# Mutating a helical minibinder against a phage tail assembly protein

The surface covered by this binder was mostly helical, with exposed leucines, methionine and phenylalanine among polar side chains, and an acidic loop to one side. It belonged to a phage tail assembly protein from Ignatzschineria rhizosphaerae, of which the sequence below may be one domain. Every structure and binding outcome described here was computed, not measured.

Target sequence: MSKKEEKINETITGVTLKLDEPVMIGEKEYTEITLKKPLAGNLKGISITQLQSGDTQQVMNFVSAVSDWPLPSVERLSLGDLNMINNIVLGFLFPKNLNDLVKGLQESGAEIQLLTTQAM

Starting binder sequence: SKEEELKKLLEENEKFSKESRAGLIKLFKKDDDDEETSKKLRDLMKKIYKHSKRFQKRKREIAARQ

Structure prediction before any mutation:
């Protein structure tokens, strides 16, 4: 009963990923990034087709739009972390699959968390 | 050379990333929301994570050589 995951598929609000290579933004070190579930406003000026194809500029623009990170800081992500984030971004575009995507990463040892209305 | 090894590593990573993304999209677009598709998705993400860890380790190894 300690693992009561009621409503997790109905109320996902975001994903937090622990980074392999932390990023310095000003004087602050970020060891993780949180991507919020996108709203229509977060997609303003973003090509969904290019985002689905994994266009690097569009992915970085999306990440900045749904996180607390300004674009220049997103541009400092390591390639490995950006690649992983790109897969998560794809999960937000096909949200019925997001839970399985995150579970697969967790089962492999990734430090990744689904954020839900219960946890928030 | 280190530069040549890094360039090859980056090319291999780009190829893997393109192939895995195509695989993810194919699974996402199936009308068959069943347990087999769910397992295939989780298995693909497992492969992606393992590749990511190998890529990051090799990149650090190449960078550490002086």
């Amino acid at each position: 009963m300690s693992k009561k995951e009621e409503k997790i598929n109905e109320t996902i609000t975001g994903v937090t990923l622990k980074l392999d290579e932390p990023v310095m933004i000003g004087e602050k070190e970020y060891t993780e990034i949180t991507l919020k579930k996108p709203l229509a406003g977060n997609l303003k000026g973003i090509s969904i087709t290019q985002l689905q194809s994994g266009d690097t500029q569009q992915v970085m623009n999306f990440v900045s739009a749904v996180s607390d990170w300004p674009l220049p800081s997103v541009e400092r992500l390591s390639l490995g972390d950006l690649n992983m984030i790109n897969n998560i971004v794809l999960g937000f575009l096909f949200p019925k699959n997001l839970n399985d995507l995150v579970k697969g990463l967790q089962e492999s040892g990734a430090e990744i968390q689904l954020l839900t209305t219960q946890a928030m | 050379s280190k530069e040549e090894e890094l360039k090859k590593l980056l090319e291999e990573n780009e190829k893997f990333s393109k192939e895995s993304r195509a695989g993810l999209i194919k699974l996402f677009k199936k009308d068959d929301d069943d347990e087999e598709t769910s397992k295939k998705l989780r298995d693909l993400m497992k492969k992606i994570y393992k590749h990511s860890k190998r890529f990051q380790k090799r990149k650090r190894e190449i960078a550490a050589r002086q």

The 66-residue binder met the target with two helices. A script chose the mutations, all in the binder, and each candidate was built on the running best and compared with it.

## Candidate 1: p.Leu24Met, p.Phe28Tyr, p.Ser38Asp

In the binder's first helix, Leu24 lay against target Asn87 and Leu90, and Phe28 against target Leu90, Phe94 and Asn97. Ser38, in its second helix, hydrogen-bonded to target Asp100. The mutations were computed to be strongly unfavorable. No reliable bound arrangement emerged, so repulsion between the new aspartate and Asp100 remained conjecture.

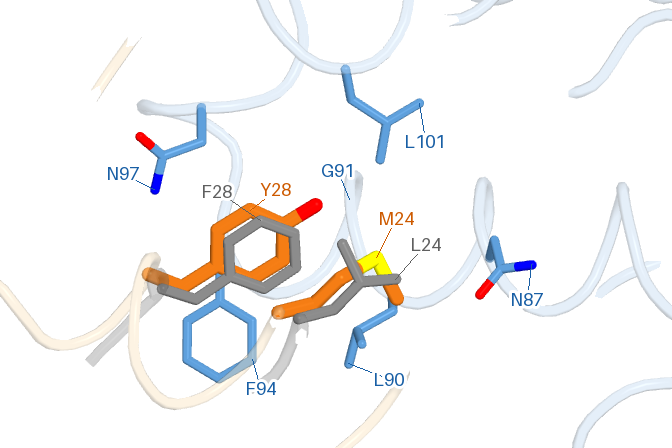
Mutations p.Phe28Tyr and p.Leu24Met are shown with old side chains gray, new ones orange, and target residues, including Leu90 and Phe94, blue. Each close-up shows one of several predicted models, with close polar atoms joined by dashes; the text follows the consensus of the predictions, so the two can differ.

## Candidate 2: p.Ile25Asp, p.Leu41Tyr, p.Tyr49His

Binder Ile25 touched target Leu90, Leu41 met target Asn97 and Asp100, and Tyr49 covered target Leu105, Ser108, Gly109 and Ala110. This candidate was predicted to bind much more weakly and could not be placed with confidence. Putting a charge against Leu90 was one plausible cost.

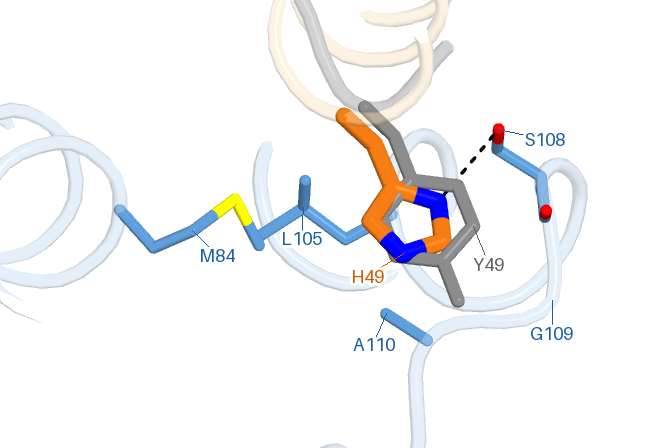
Mutation p.Tyr49His is shown beside target Leu105, Ser108 and Ala110.

## Candidate 3: p.Phe28Tyr, p.Phe55Leu

Binder Phe28 sat against target Leu90, Phe94 and Asn97, while Phe55, on the second helix, covered target Leu79 and Gly80. The prediction was for much weaker binding. Tyr28 kept its neighbors and added target Gly91, but Leu55 reached only Leu79. Burying a hydroxyl or losing a flat ring over glycine could have been responsible.

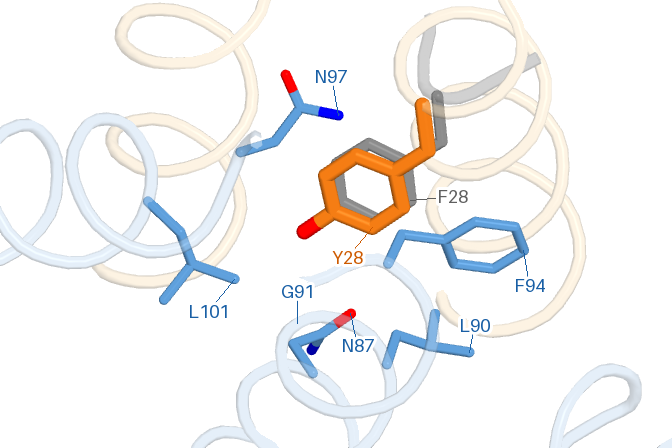
Mutation p.Phe28Tyr appears among target Leu90, Gly91, Phe94 and Asn97.

## Candidate 4: p.Asp33Glu, p.Gln56His, p.Lys59Tyr

Asp33, in the binder's loop, had no lasting partner; Gln56 rested on target Asp20, and Lys59 grazed target Leu79. The combination was computed to be unfavorable. Glu33 formed a salt bridge with target Lys96, His56 hydrogen-bonded to target Glu21, and Tyr59 settled on Leu79. Binder Arg60, however, lost its salt bridge to Asp20, which may have outweighed those gains.

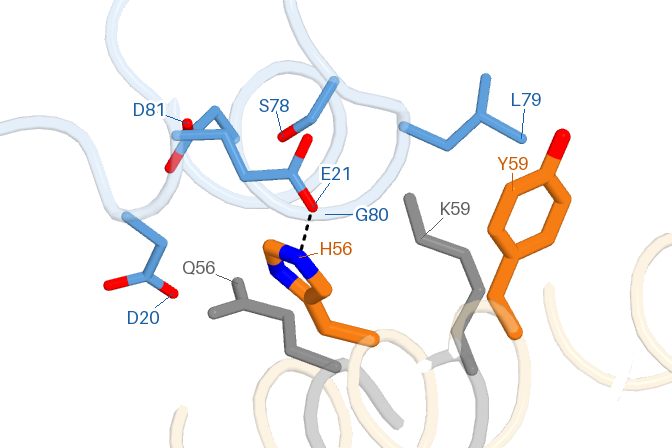
Mutations p.Gln56His and p.Lys59Tyr are drawn with target Asp20, Glu21 and Leu79.

## Candidate 5: p.Leu10Gln, p.Leu41Met

Binder Leu10 only brushed target Leu79, whereas Leu41 pressed against target Asn97 and Asp100. The pair was computed to be strongly unfavorable. Met41 kept the same partners, but both Gln10 and binder Phe55 lost touch with Leu79. The original Leu10 may have supported that hydrophobic cluster.

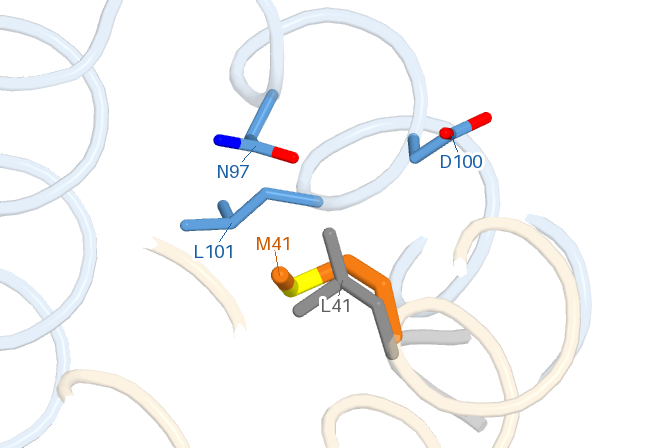
Mutation p.Leu41Met is shown near target Asn97, Asp100 and Leu101.

## Candidate 6: p.Ile25Trp, p.Arg42His

Binder Ile25 contacted target Leu90. Arg42 stretched along target Lys103 and Gly104, forming salt bridges with target Asp100 and Glu107. Much weaker binding was predicted. Trp25 shifted to target Gln52 and Phe94, and His42 hydrogen-bonded to Glu107 without any salt bridge. A short, mostly neutral histidine probably suited these acids poorly, though tryptophan's bulk could also have mattered.

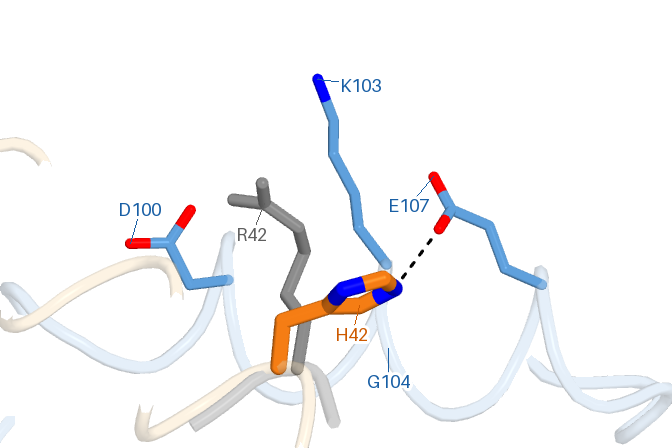
Target Asp100, Lys103, Gly104 and Glu107 are drawn around p.Arg42His.

## Candidate 7: p.Arg21Lys, p.Ser38Arg, p.Ile48His

Binder Arg21 hydrogen-bonded to target Asn86 and the backbone of target Leu51 and Gln52. Ser38 bonded to target Asp100, and Ile48 lay against target Met84 and Asn87. These changes were computed to be strongly unfavorable. Lys21 merely skimmed its site, Arg38 leaned on Asp100, and His48 hydrogen-bonded to Asn87 but left Met84. Lysine preserved the charge, yet apparently could not replace arginine's broad array of hydrogen-bond donors.

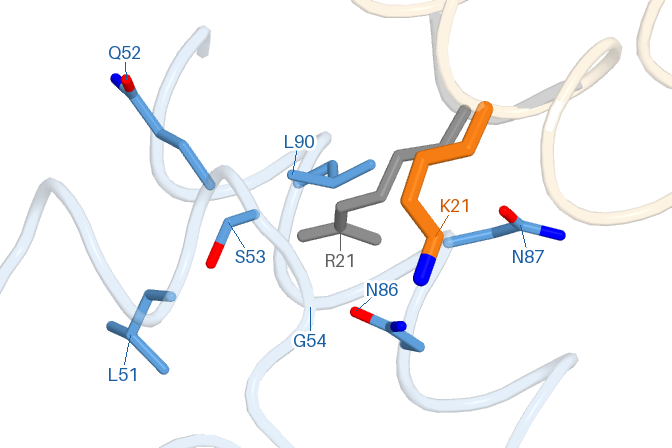
Mutation p.Arg21Lys appears beside target Leu51, Gln52 and Asn86.

## Candidate 8: p.Lys29Glu, p.Tyr49Phe

Binder Lys29 grazed target Phe94, and Tyr49 covered target Leu105 and Ser108 through Ala110. Predicted binding was essentially unchanged, and the starting design remained the running best. Glu29 had no steady partner, while Phe49 kept tyrosine's contacts and added target Met84. The ring therefore seemed to matter more than its hydroxyl.

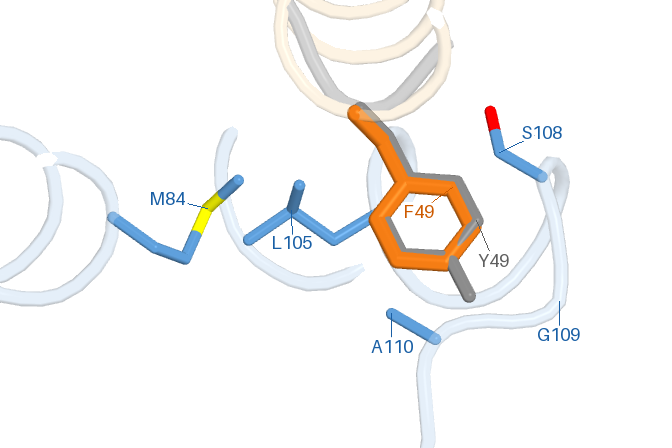
Mutation p.Tyr49Phe is shown with target Met84, Leu105 and Ser108.

## Candidate 9: p.Ser17Asn, p.Ile25Leu, p.Asp33Asn

Binder Ser17 lightly touched target Asn83, Ile25 met target Leu90, and Asp33 had no persistent contact. This candidate was predicted to bind more tightly and became the running best. Leu25 spanned target Leu90 and Phe94, and binder Phe28 gained target Gly91; neither asparagine added a contact. Leucine's different branching probably fitted the hydrophobic patch better, although its contribution was not isolated.

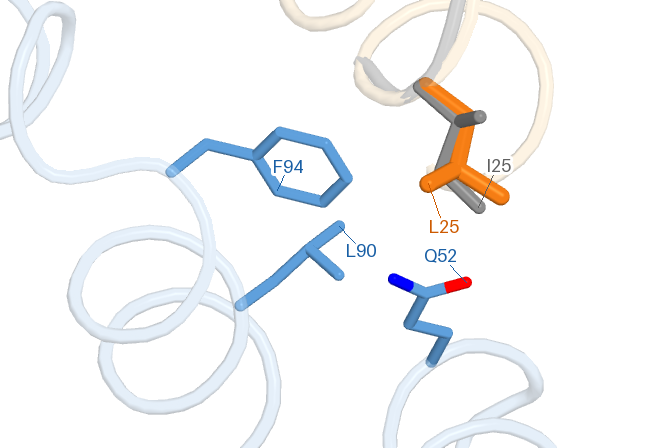
Mutation p.Ile25Leu is drawn with target Gln52, Leu90 and Phe94.

## Candidate 10: p.Ile48Thr, p.Gln56Asn, p.Arg60His

Along the binder's second helix, Ile48 met target Met84 and Asn87, Gln56 touched target Asp20 and Gly80, and Arg60 paired with Asp20. Binding was predicted to be much weaker. Thr48 made only glancing contacts, Asn56 hydrogen-bonded to Asp20, and His60 had no stable partner. The smaller side chains likely sacrificed both packing and charge attraction.

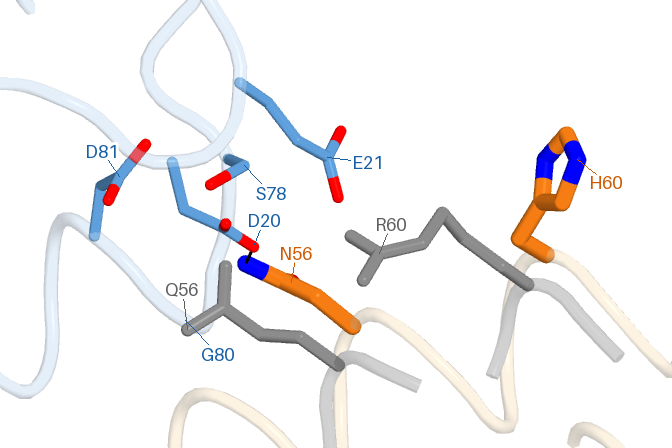
Mutations p.Gln56Asn and p.Arg60His appear near target Asp20, Glu21 and Gly80.

## Candidate 11: p.Glu3Ala, p.Glu36Lys, p.Lys59Tyr

Binder Glu3 and Glu36 had no regular target contacts, and Lys59 brushed target Leu79. The set was computed to be unfavorable. Ala3 and Lys36 stayed unengaged, Tyr59 lay on Leu79, and binder Arg60 gained a salt bridge to target Glu21. Binder Ile48 lost target Met84, but the contacts offered no clear explanation.

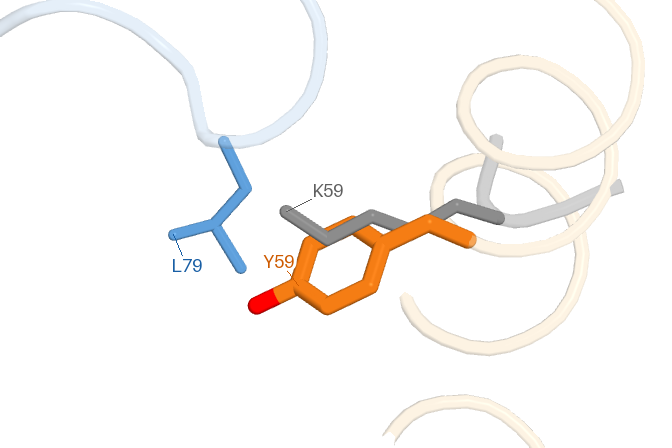
Mutation p.Lys59Tyr is shown next to target Leu79.

## Candidate 12: p.Asn17Ser, p.Arg21Ser

Binder Asn17 skimmed target Asn83. Arg21 hydrogen-bonded to target Leu51, Gln52 and Asn86 while lying across Ser53, Gly54 and Leu90. The candidate was predicted to bind more weakly. Ser17 hydrogen-bonded to Asn83, but Ser21 hardly reached the target, and binder Leu25 lost Leu90. Serine was probably too short to replace arginine's network.

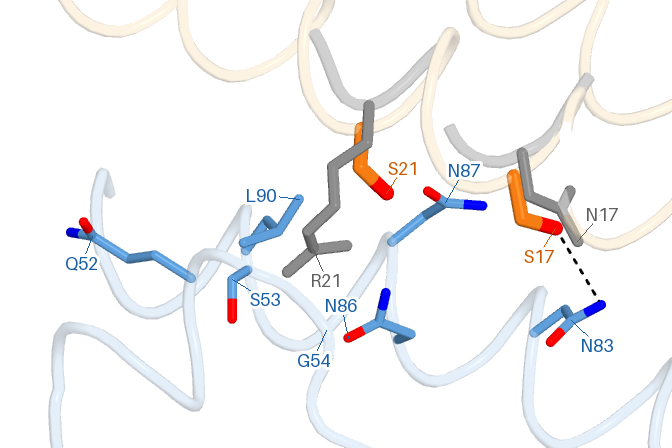
Mutations p.Arg21Ser and p.Asn17Ser are drawn with target Gln52, Asn83, Asn86 and Leu90.

## Candidate 13: p.Ser38Tyr, p.Tyr49Glu

Binder Ser38 hydrogen-bonded to target Asp100, and Tyr49 covered the target's helix end around Leu105 and Ser108. Together the mutations were computed to be strongly unfavorable. Tyr38 touched Asp100 without the hydrogen bond, Glu49 retained only target Ser108 and Ala110, and binder Lys53 lost its salt bridge to target Asp20. A carboxylate was presumably a poor substitute for a ring against leucine.

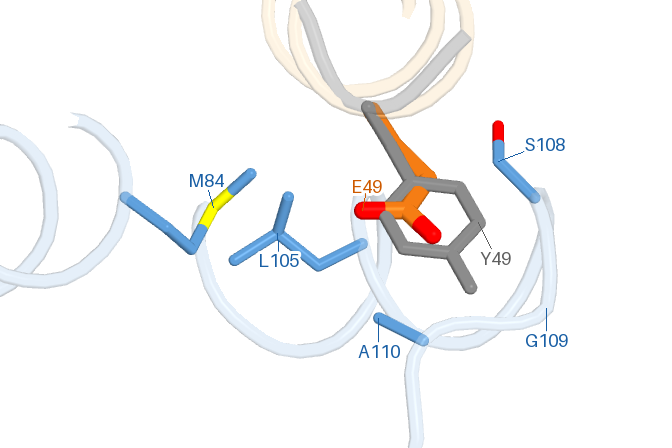
Target Leu105, Ser108, Gly109 and Ala110 are shown around p.Tyr49Glu.

## Candidate 14: p.Leu41Gln, p.Ile48Phe, p.Gln56Tyr

Binder Leu41 contacted target Asn97 and Asp100, Ile48 met target Met84 and Asn87, and Gln56 touched target Asp20 and Gly80. The resulting design was predicted to bind far more weakly. Gln41 hydrogen-bonded to Asn97, Phe48 added target Asn83, and Tyr56 bonded to target Glu21. Binder Phe55 lost Gly80 and Arg60 lost its salt bridge to Asp20, suggesting that the larger rings displaced their neighbors.

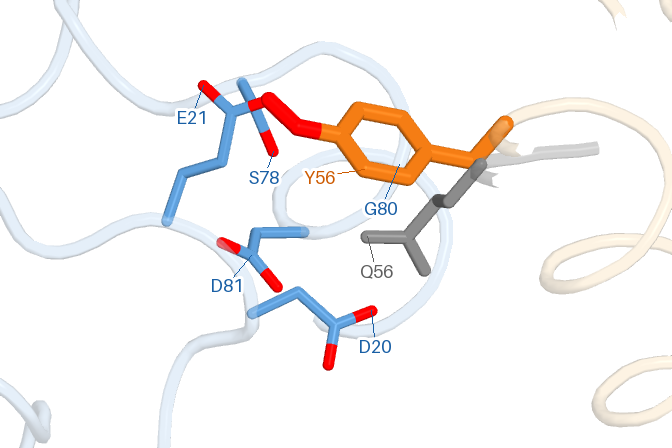
Mutation p.Gln56Tyr appears beside target Asp20, Glu21 and Gly80.

## Candidate 15: p.Glu19Ala, p.Ser38Lys

Binder Glu19 had no steady partner, and Ser38 hydrogen-bonded to target Asp100. The pair was computed to be favorable and was carried forward in the new running best. Ala19 remained unengaged, Lys38 rested against Asp100, and binder Leu41 gained target Leu101. Lys38 formed no salt bridge, but both mutations made the binder more positive, which may have suited the target's acidic residues. Alanine may also have steadied the helix.

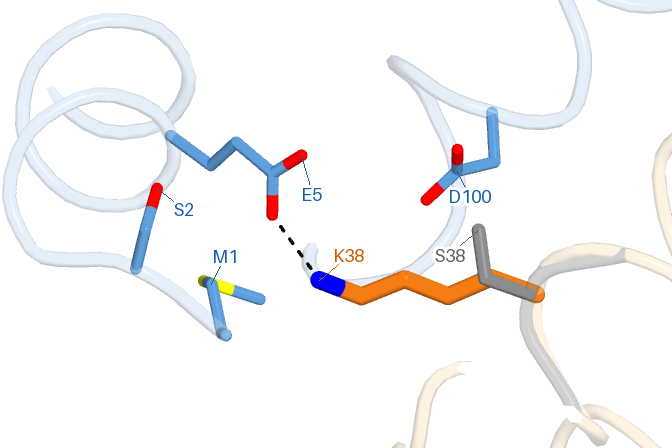
Mutation p.Ser38Lys is shown with target Met1, Ser2, Glu5 and Asp100.

## Candidate 16: p.Asn17Leu, p.Lys38Phe, p.Phe55Tyr

Binder Asn17 now hydrogen-bonded to target Asn83, Lys38 lay on target Asp100, and Phe55 covered target Leu79 and Gly80. The prediction was for far weaker binding. Leu17 touched Asn83 without bonding, Phe38 met target Met1 and Asp100, and Tyr55 only grazed Leu79. Binder Asn13 also lost its hydrogen bond to Asn83, so both polar and hydrophobic losses probably contributed.

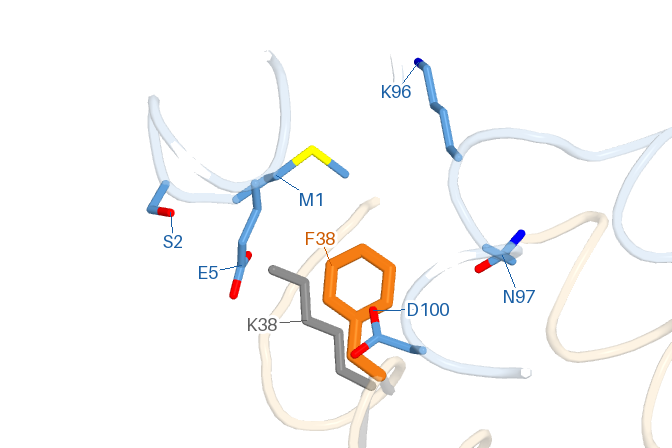
Mutation p.Lys38Phe is drawn near target Met1, Lys96 and Asp100.

## Candidate 17: p.Phe28Glu, p.Gln56Glu

Binder Phe28 nestled among target Leu90, Gly91, Phe94 and Asn97, and Gln56 touched target Asp20 and Gly80. Introducing the glutamates was computed to be strongly unfavorable. Glu28 hydrogen-bonded to Asn97 but placed a charge against hydrophobic side chains. Glu56 bonded to the Gly80 backbone close to target Glu21, and binder Arg60 lost its salt bridge. Charge burial and repulsion likely outweighed the new bonds.

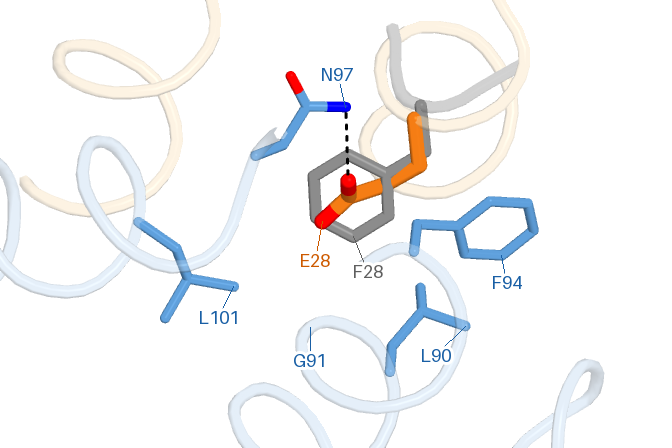
Mutation p.Phe28Glu appears among target Leu90, Phe94 and Asn97.

## Candidate 18: p.Phe28Tyr, p.Ile48Leu

Binder Phe28 occupied the patch around target Leu90 and Gly91, while Ile48 met target Met84 and Asn87. This candidate was predicted to bind much more weakly. Tyr28 lost Gly91 and Leu48 lost Met84, which binder Tyr49 picked up. Since tyrosine had reached Gly91 in candidate 3, any cost common to both more plausibly came from its hydroxyl. Altered branching at position 48 may also have hurt.

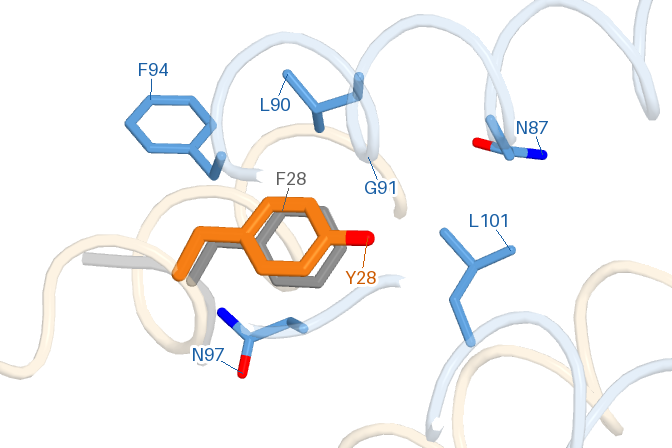
Target Leu90, Gly91, Phe94 and Asn97 are drawn around p.Phe28Tyr.

## Candidate 19: p.Arg21Leu, p.Leu24Tyr, p.Tyr49Leu

Binder Arg21 bonded to target Leu51, Gln52 and Asn86, Leu24 met target Asn87 and Leu90, and Tyr49 covered the patch around target Leu105. The mutations were computed to be strongly unfavorable. The complex was too uncertain for contacts to be read, although removing arginine's donors and crowding position 24 were plausible causes.

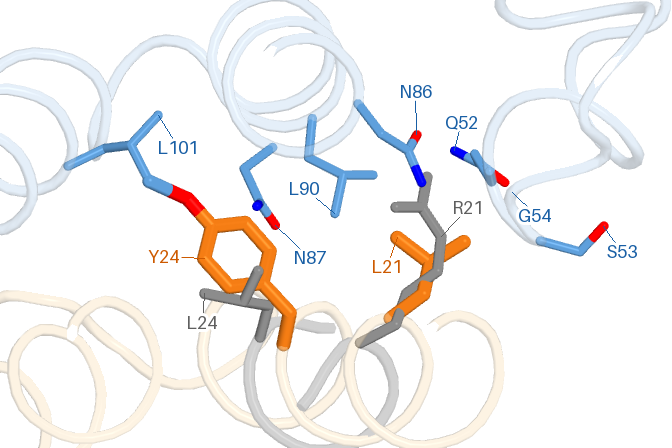
Mutations p.Arg21Leu and p.Leu24Tyr are shown with target Gln52, Asn86, Asn87 and Leu90.

## The final design and what the target favored

Candidate 15 was the best overall, carrying p.Ser17Asn, p.Glu19Ala, p.Ile25Leu, p.Asp33Asn and p.Ser38Lys. It was predicted to bind much more tightly than the starting design, with a confidently modelled interface.

Final binder sequence: SKEEELKKLLEENEKFNKASRAGLLKLFKKDDNDEETKKKLRDLMKKIYKHSKRFQKRKREIAARQ

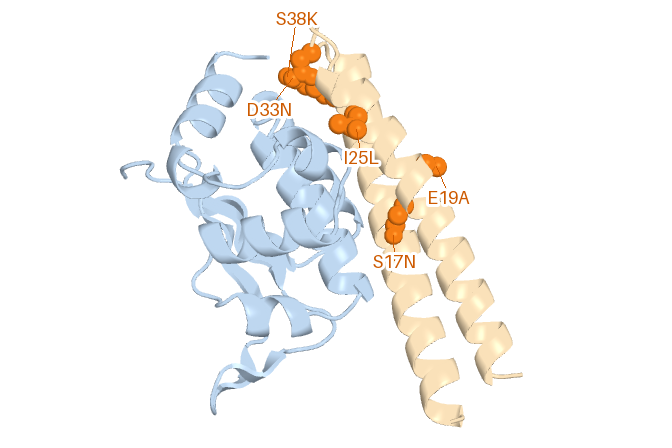
The whole final complex is shown with the target pale blue, the binder pale orange, and side chains that differ from the start as orange spheres.

Because mutations always came in groups, the preferences at individual positions remained inferences. On the binder's first helix, the predictions favored Arg21 for hydrogen bonds to the target's backbone and Asn86, followed by nonpolar Leu24, Leu25 and Phe28 around target Leu90 and Phe94. Binder Asn13 and Asn17 supplied polar partners for target Asn83.

On the second helix, the predictions favored Leu41 and Met45 against target Leu101, Ile48 against target Met84, tyrosine or phenylalanine at position 49 over target Leu105, and Phe55 over target Leu79 and Gly80. Positive side chains bordered this hydrophobic strip: binder Lys38, Arg42 and Lys46 faced target Asp100 and Glu107, while binder Lys53 and Arg60 paired with target Asp20 beside a neutral Gln56.

The predictions argued against acids at binder positions 25, 28 and 49, hydroxyls on Phe28 or Phe55, and replacements for Arg21, Leu41, Arg42, Ile48 or Gln56. They favored a binder that preserved this close hydrophobic fit and its charged border over one that gained new contacts at their expense.